# Fitting a nanobody to a strand of a DUF2829 protein

A valine on an exposed strand marked the centre of this site on the DUF2829 domain-containing protein from Bacteroidales, offering a nanobody both a backbone for hydrogen bonding and a nonpolar side chain for packing. All structures and binding effects here were computed, not measured.

Target sequence: MKSERAEAYINANEMDAAYLVDKDGCGWAVIGIHQARKAVELAEQEAEERVYEKLTRWNDPKNRPPYGLWVLMKVFRIGGEPIYAGSFELGNVWVTEGGLVFTDDAENDDEYVVGWREIL

Starting nanobody: QVQLQESGGGLVQAGGSLRLSCAASERLSSRDPMGWFRQGPGKEREFAAAIIGSEGYTYYADSVKGRFTISRDNDKNTVYLQMNSLKPDDTAVYYCAAAPFRSGFLIGDEGSYDYWGQGTQVTVSS

Backbone model:
Amino acid sequence: MKSERAEAYINANEMDAAYLVDKDGCGWAVIGIHQARKAVELAEQEAEERVYEKLTRWNDPKNRPPYGLWVLMKVFRIGGEPIYAGSFELGNVWVTEGGLVFTDDAENDDEYVVGWREIL
Amino acid sequence: QVQLQESGGGLVQAGGSLRLSCAASERLSSRDPMGWFRQGPGKEREFAAAIIGSEGYTYYADSVKGRFTISRDNDKNTVYLQMNSLKPDDTAVYYCAAAPFRSGFLIGDEGSYDYWGQGTQVTVSS
């Protein structure tokens, strides 16, 4: 995927009046080395931001993991959001390593799963 | 108000098998957890096995894994405990227990279960 941020910078700073022309009359558009380095910096910054978002993102519990897949689950609880290791199981139930159970129907529940991610 | 009735207890030789049944007097949701606890002579009541959820997720105490199998017949509101390779240490009163399906349920904790049977004696002779 191209960096939109870098592409926008290049387009805004392209030297329209400057071409390199070969002996056959073919031309190339150019940019300065300083602008090229800035475009690379913007692309790197954008890539770092995407990685950070991916590493900190929790999957929506409505988008359930495969049954039996070992996951981390984040649970809403008054006073905090504890994290458990466990799985989503047949019968639409979250079961933790220690045998604690959360339903997929959290109407008026004090505790329910708000996110999950695969354990790598 | 749910009544649970165990049956199938008795005397069996070590290495033998026995099948317990627990019938509920009125409908439980097919999702509602049902399980078995046991209390040996001079011991505290301990978790043995449970089945939870509409598809029957099973959970076992380490002491019975591989020897005991829990199953459920939702049409009859009945849960079964097949006990194989029985040992004298399996001698106990076996209690059926159940609870409404809810978040915060702790499978191995007797305090999470709302309904209890009267118990059935299983005696394993050496």

Residues are numbered sequentially along each chain, not by an antibody scheme. In the nanobody's CDR3 loop, Gly104 and Phe105 paired backbones with that valine, target Val101, and Ile107 did so with target Gly99. The CDR2 loop lay alongside, reaching target Glu89, Leu90, Gly91 and Val95. Each step made swaps in the parent, the best nanobody so far.

## Step 1: S103L

Ser103 in CDR3 hydrogen-bonded to target Thr103 and Asp109 and lay against Phe102. With S103L, predicted binding was greatly reduced, and no reliable pose emerged. Leucine's side chain cannot form hydrogen bonds and was probably too large for this polar niche.

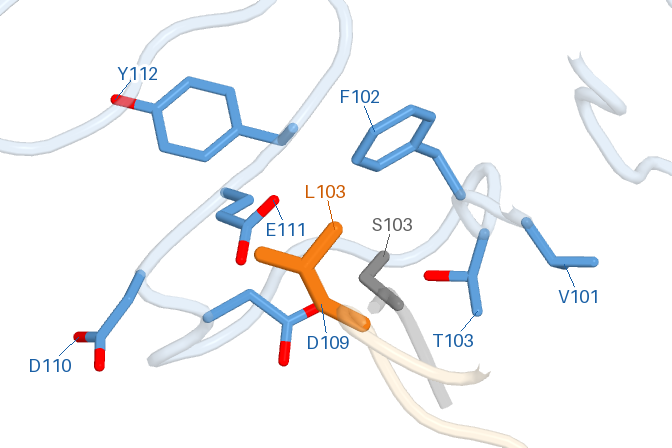
S103L overlaid on the parent's pose, with the old side chain gray, the new one orange, and target residues, including Thr103 and Asp109, blue. In every panel, a dashed line is a polar contact in that particular model; the text counts only contacts that most of the models share.

## Step 2: I52L and F101Y

Ile52 in CDR2 touched target Val101, while Phe101 in CDR3 rested on target Val93 and Thr103. The double swap outperformed the parent in silico and replaced it. Leu52 kept the valine contact, and Tyr101 traded packing on Val93 for a hydrogen bond to the backbone of target Asn92. That bond may have helped, but neither swap was tested alone.

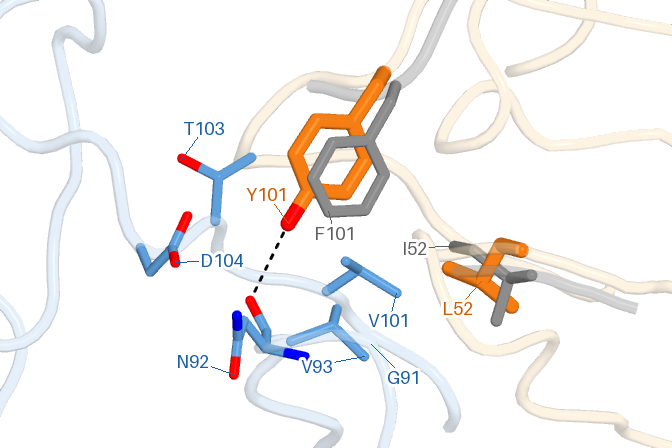
I52L and F101Y beside target Asn92, Val93, Val101 and Thr103.

## Step 3: S103A

S103A removed the hydroxyl from the binder's Ser103, which now bonded to target Thr103, Asp109 and the Glu111 backbone. The variant scored below the parent. Alanine still touched Asp109 and Glu111 but made no hydrogen bonds, and binder Tyr101 switched its bond from the backbone of target Asn92 to that of Thr103. Small size alone was apparently not enough.

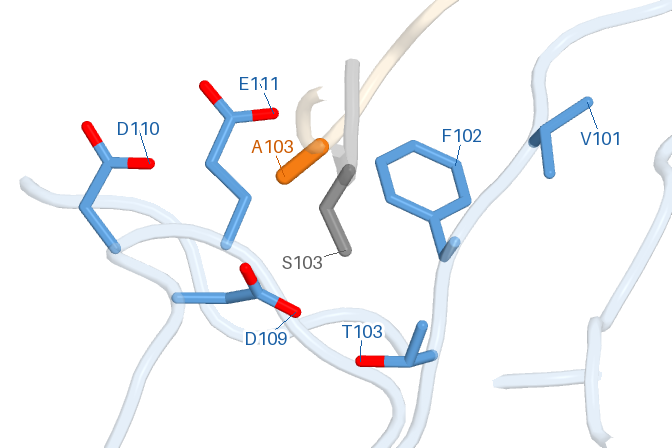
S103A near target Thr103, Asp109 and Glu111.

## Step 4: E55V

Glu55 in CDR2 lay against target Leu90 and Gly91. The E55V variant was expected to be a much weaker binder and could not be placed with confidence. The contacts did not explain why, although a branched valine may have suited the loop poorly.

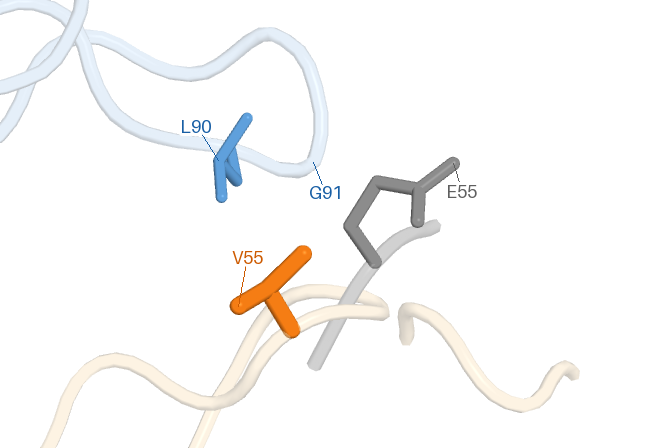
E55V beside target Leu90 and Gly91.

## Step 5: S54V and S103W

Ser54 in CDR2 only grazed target Gly91, whereas binder Ser103 bonded to target Thr103, Asp109 and Glu111. Together, the swaps were computed to be highly unfavorable, leaving no dependable pose. Crowding by tryptophan was a likely cause, though the valine may have contributed.

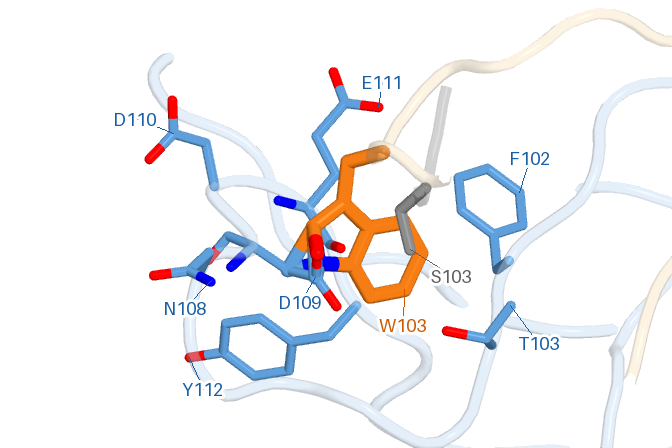
S103W among target Phe102, Thr103, Asp109 and Glu111.

## Step 6: S54G

S54G removed the side chain from binder Ser54, at the fringe of the interface by target Gly91. Predicted binding was essentially unchanged, and the parent was retained. Glycine brushed the same residue, suggesting that the serine side chain added little.

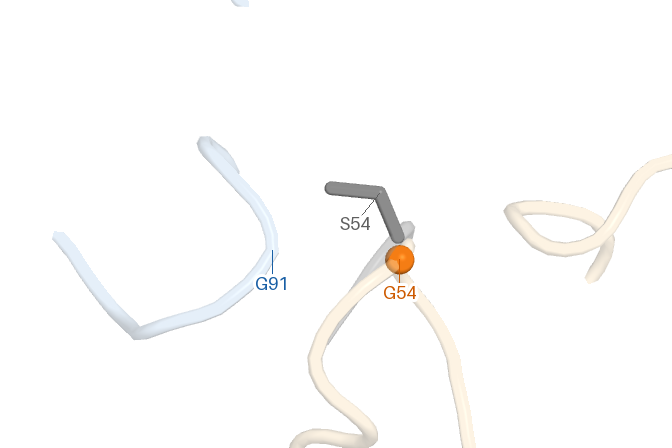
S54G next to target Gly91.

## Step 7: R31Q and S103L

Arg31 in CDR1 made marginal contact with target Asp104, while binder Ser103 sat among its polar partners. This pair scored far below the parent and gave no credible pose. S103L had done similar damage alone, so it could account for the result without any effect of R31Q.

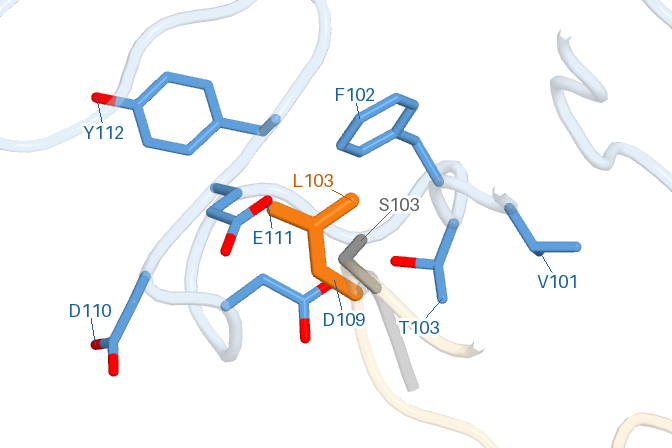
S103L superimposed on the parent's pose near target Thr103, Asp109 and Glu111.

## Step 8: S103N and L106T

Both swaps fell in CDR3, where Ser103 bonded to target Thr103, Asp109 and Glu111, and Leu106 covered target Gly99 and Leu100. The variant underperformed in silico. Asn103 kept bonds to the Thr103 and Glu111 backbones and reached target Asn108, but lost those to the Thr103 and Asp109 side chains. Thr106 only skimmed the strand, and binder Tyr101 lost its bond to target Asn92. Either swap could have been responsible.

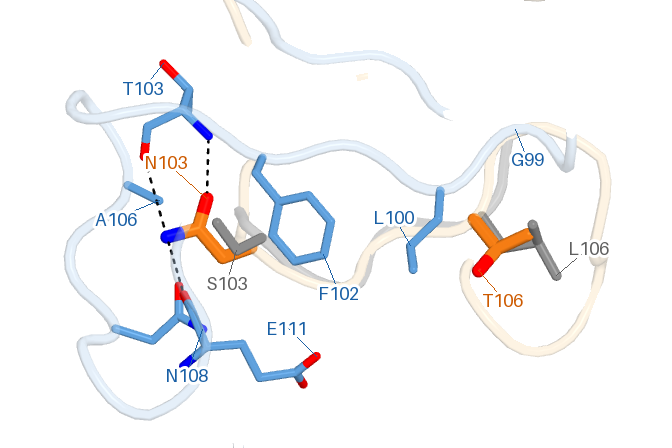
S103N and L106T with target Gly99, Leu100, Thr103, Asn108 and Glu111.

## Step 9: L52V and S103R

L52V shortened a binder side chain resting on target Val101, and S103R replaced the serine bonded to target Asp109 and its neighbours. Predicted binding was sharply reduced, with no trustworthy pose. Nearby acidic residues might have attracted arginine, but its length probably outweighed that. The valine's share was unknown.

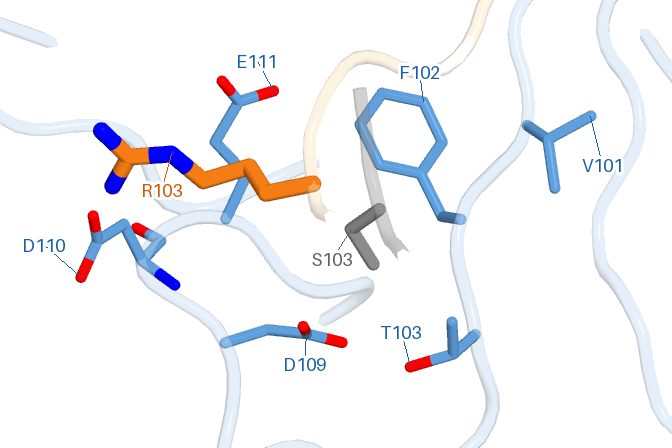
S103R laid onto the parent's pose beside target Asp109, Asp110 and Glu111.

## Step 10: L106P

Binder Leu106 touched target Gly99 and Leu100 from within the backbone-paired stretch of CDR3. L106P was computed to be favorable and was carried forward.

Proline kept the Leu100 contact, and the pose shifted. Binder Arg31 gained a hydrogen bond to target Thr103 and a salt bridge with Asp109, while binder Glu55 bonded to target Asn92 and left Leu90. Binder Tyr101 lost its Asn92 bond, and Ser103 its contact with target Phe102. Proline restricts the backbone, so it may have held CDR3 in a shape suited to the strand.

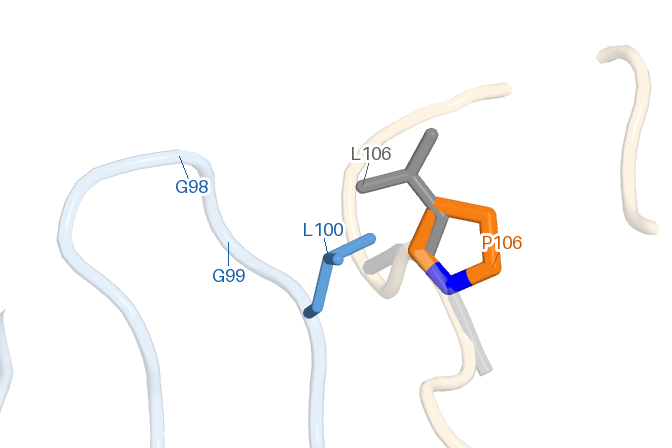
L106P against target Gly98, Gly99 and Leu100.

## Step 11: Y57W and P106Q

Tyr57 in CDR2 lay across target Glu89, Val93 and Val95, and binder Pro106 touched target Leu100. The variant underperformed by a wide margin in silico. Trp57 gained a hydrogen bond to Glu89, and Gln106 bonded to the backbones of target Gly98 and Leu100. However, the pose moved again, and the bonds recently gained by binder Arg31 and Glu55 disappeared. The new bonds apparently could not offset a bulkier ring, the loss of proline, or both.

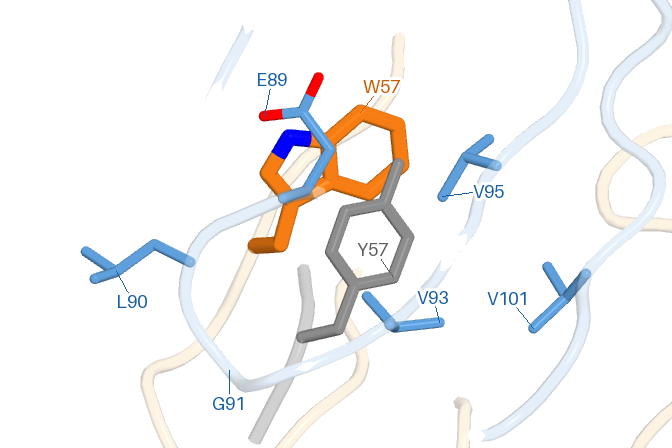
Y57W over target Glu89, Val93 and Val95.

## Step 12: Y57I and S103N

Y57I removed the binder's ring from target Glu89, Val93 and Val95, while S103N replaced a serine now bonded only to the target's Glu111 backbone. The result was expected to be a far weaker binder, and its placement was uncertain. Lost ring packing and crowding by asparagine were both plausible causes.

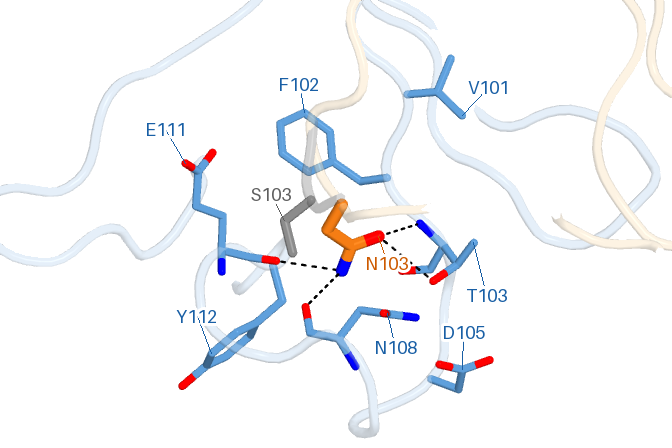
S103N near target Thr103, Asn108 and Glu111.

## Step 13: Y57N and F105G

Binder Tyr57 covered the patch around target Val95, and binder Phe105 paired backbones with target Val101. Swapping both rings was computed to be strongly unfavorable, and no convincing pose was found. Asparagine probably covered the patch poorly, while glycine may have loosened CDR3.

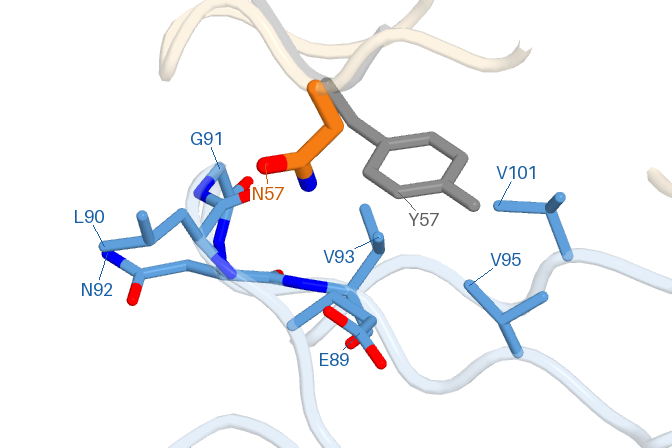
Y57N overlaid on the parent's pose by target Glu89, Val93 and Val95.

## Step 14: Y57F and Y101F

Each swap removed a hydroxyl from the binder: one from Tyr57, over target Glu89, Val93 and Val95, and one from Tyr101, which bonded to the target backbone at Val101 and Thr103. Predicted binding was improved, making this the new parent.

Phe57 stayed on Glu89 and Val95, and the restored Phe101 rested against Val101 and Thr103. Binder Tyr59 reached target Gly99, and Ser103 regained its bonds to target Thr103, although binder Arg31 lost its hydrogen bond and salt bridge and Glu55 left target Gly91. The less polar rings may have seated better, but their contributions could not be separated.

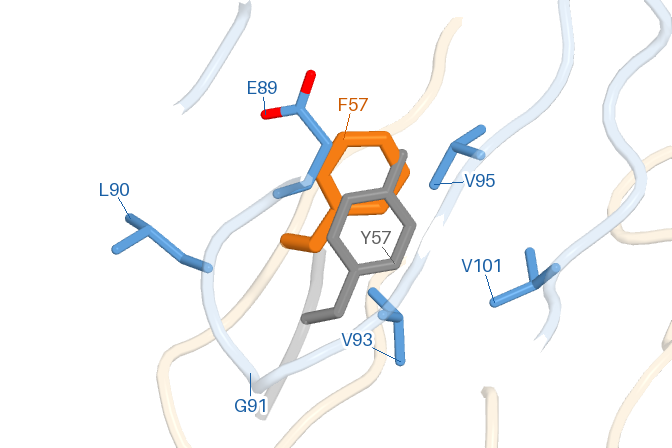
Y57F beside target Glu89, Val93 and Val95.

## Step 15: F57L and F105V

Binder Phe57 touched target Glu89 and Val95, and Phe105 still paired with target Val101. With both rings swapped for smaller aliphatic groups, the design scored far below the parent and lacked a reliable pose. Hydrophobicity alone seemed insufficient at one or both positions.

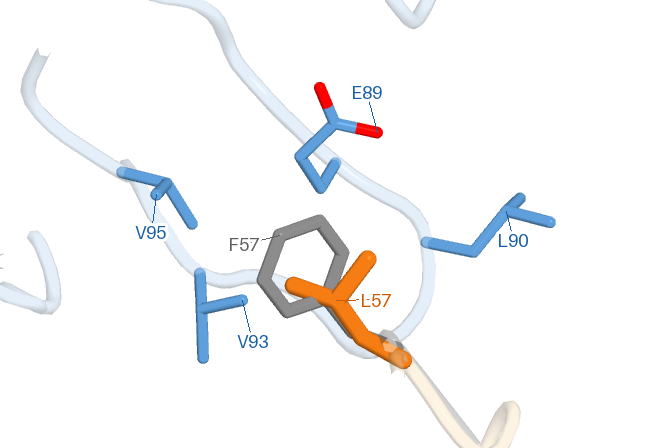
F57L near target Glu89, Leu90, Val93 and Val95.

## What the target wants from a binder

The best design came from step 14. It carried I52L, Y57F and L106P, and was expected to be a much stronger binder than the starting nanobody.

Final nanobody: QVQLQESGGGLVQAGGSLRLSCAASERLSSRDPMGWFRQGPGKEREFAAAILGSEGFTYYADSVKGRFTISRDNDKNTVYLQMNSLKPDDTAVYYCAAAPFRSGFPIGDEGSYDYWGQGTQVTVSS

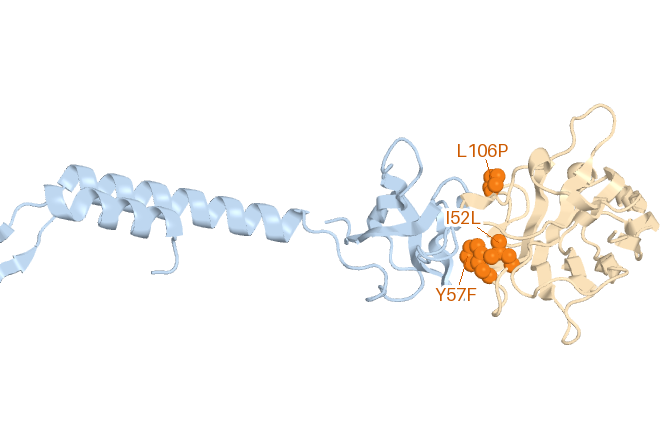
The final complex, with the target pale blue, the binder pale orange, and the side chains changed by I52L, Y57F and L106P as orange spheres.

The predictions favored a CDR3 that paired with the target strand, joining binder Gly104 and Phe105 to target Val101, and Ile107 to target Gly99, with proline at binder position 106. Around this core they favored nonpolar packing: Leu52 on target Val93 and Val101, Phe57 on target Glu89 and Val95, and Phe101 on target Val101 and Thr103. Those three residues were only ever tested in paired swaps.

At binder position 103, the predictions preferred serine, small and able to hydrogen-bond around target Thr103, Asp109 and Glu111. Every variant that replaced it fell behind. They also argued against valine in place of binder Glu55 and against removing the rings at 57 and 105 together, while position 54 tolerated glycine. Extra hydrogen bonds did not reliably improve predicted binding, and fit along the strand appeared to matter more.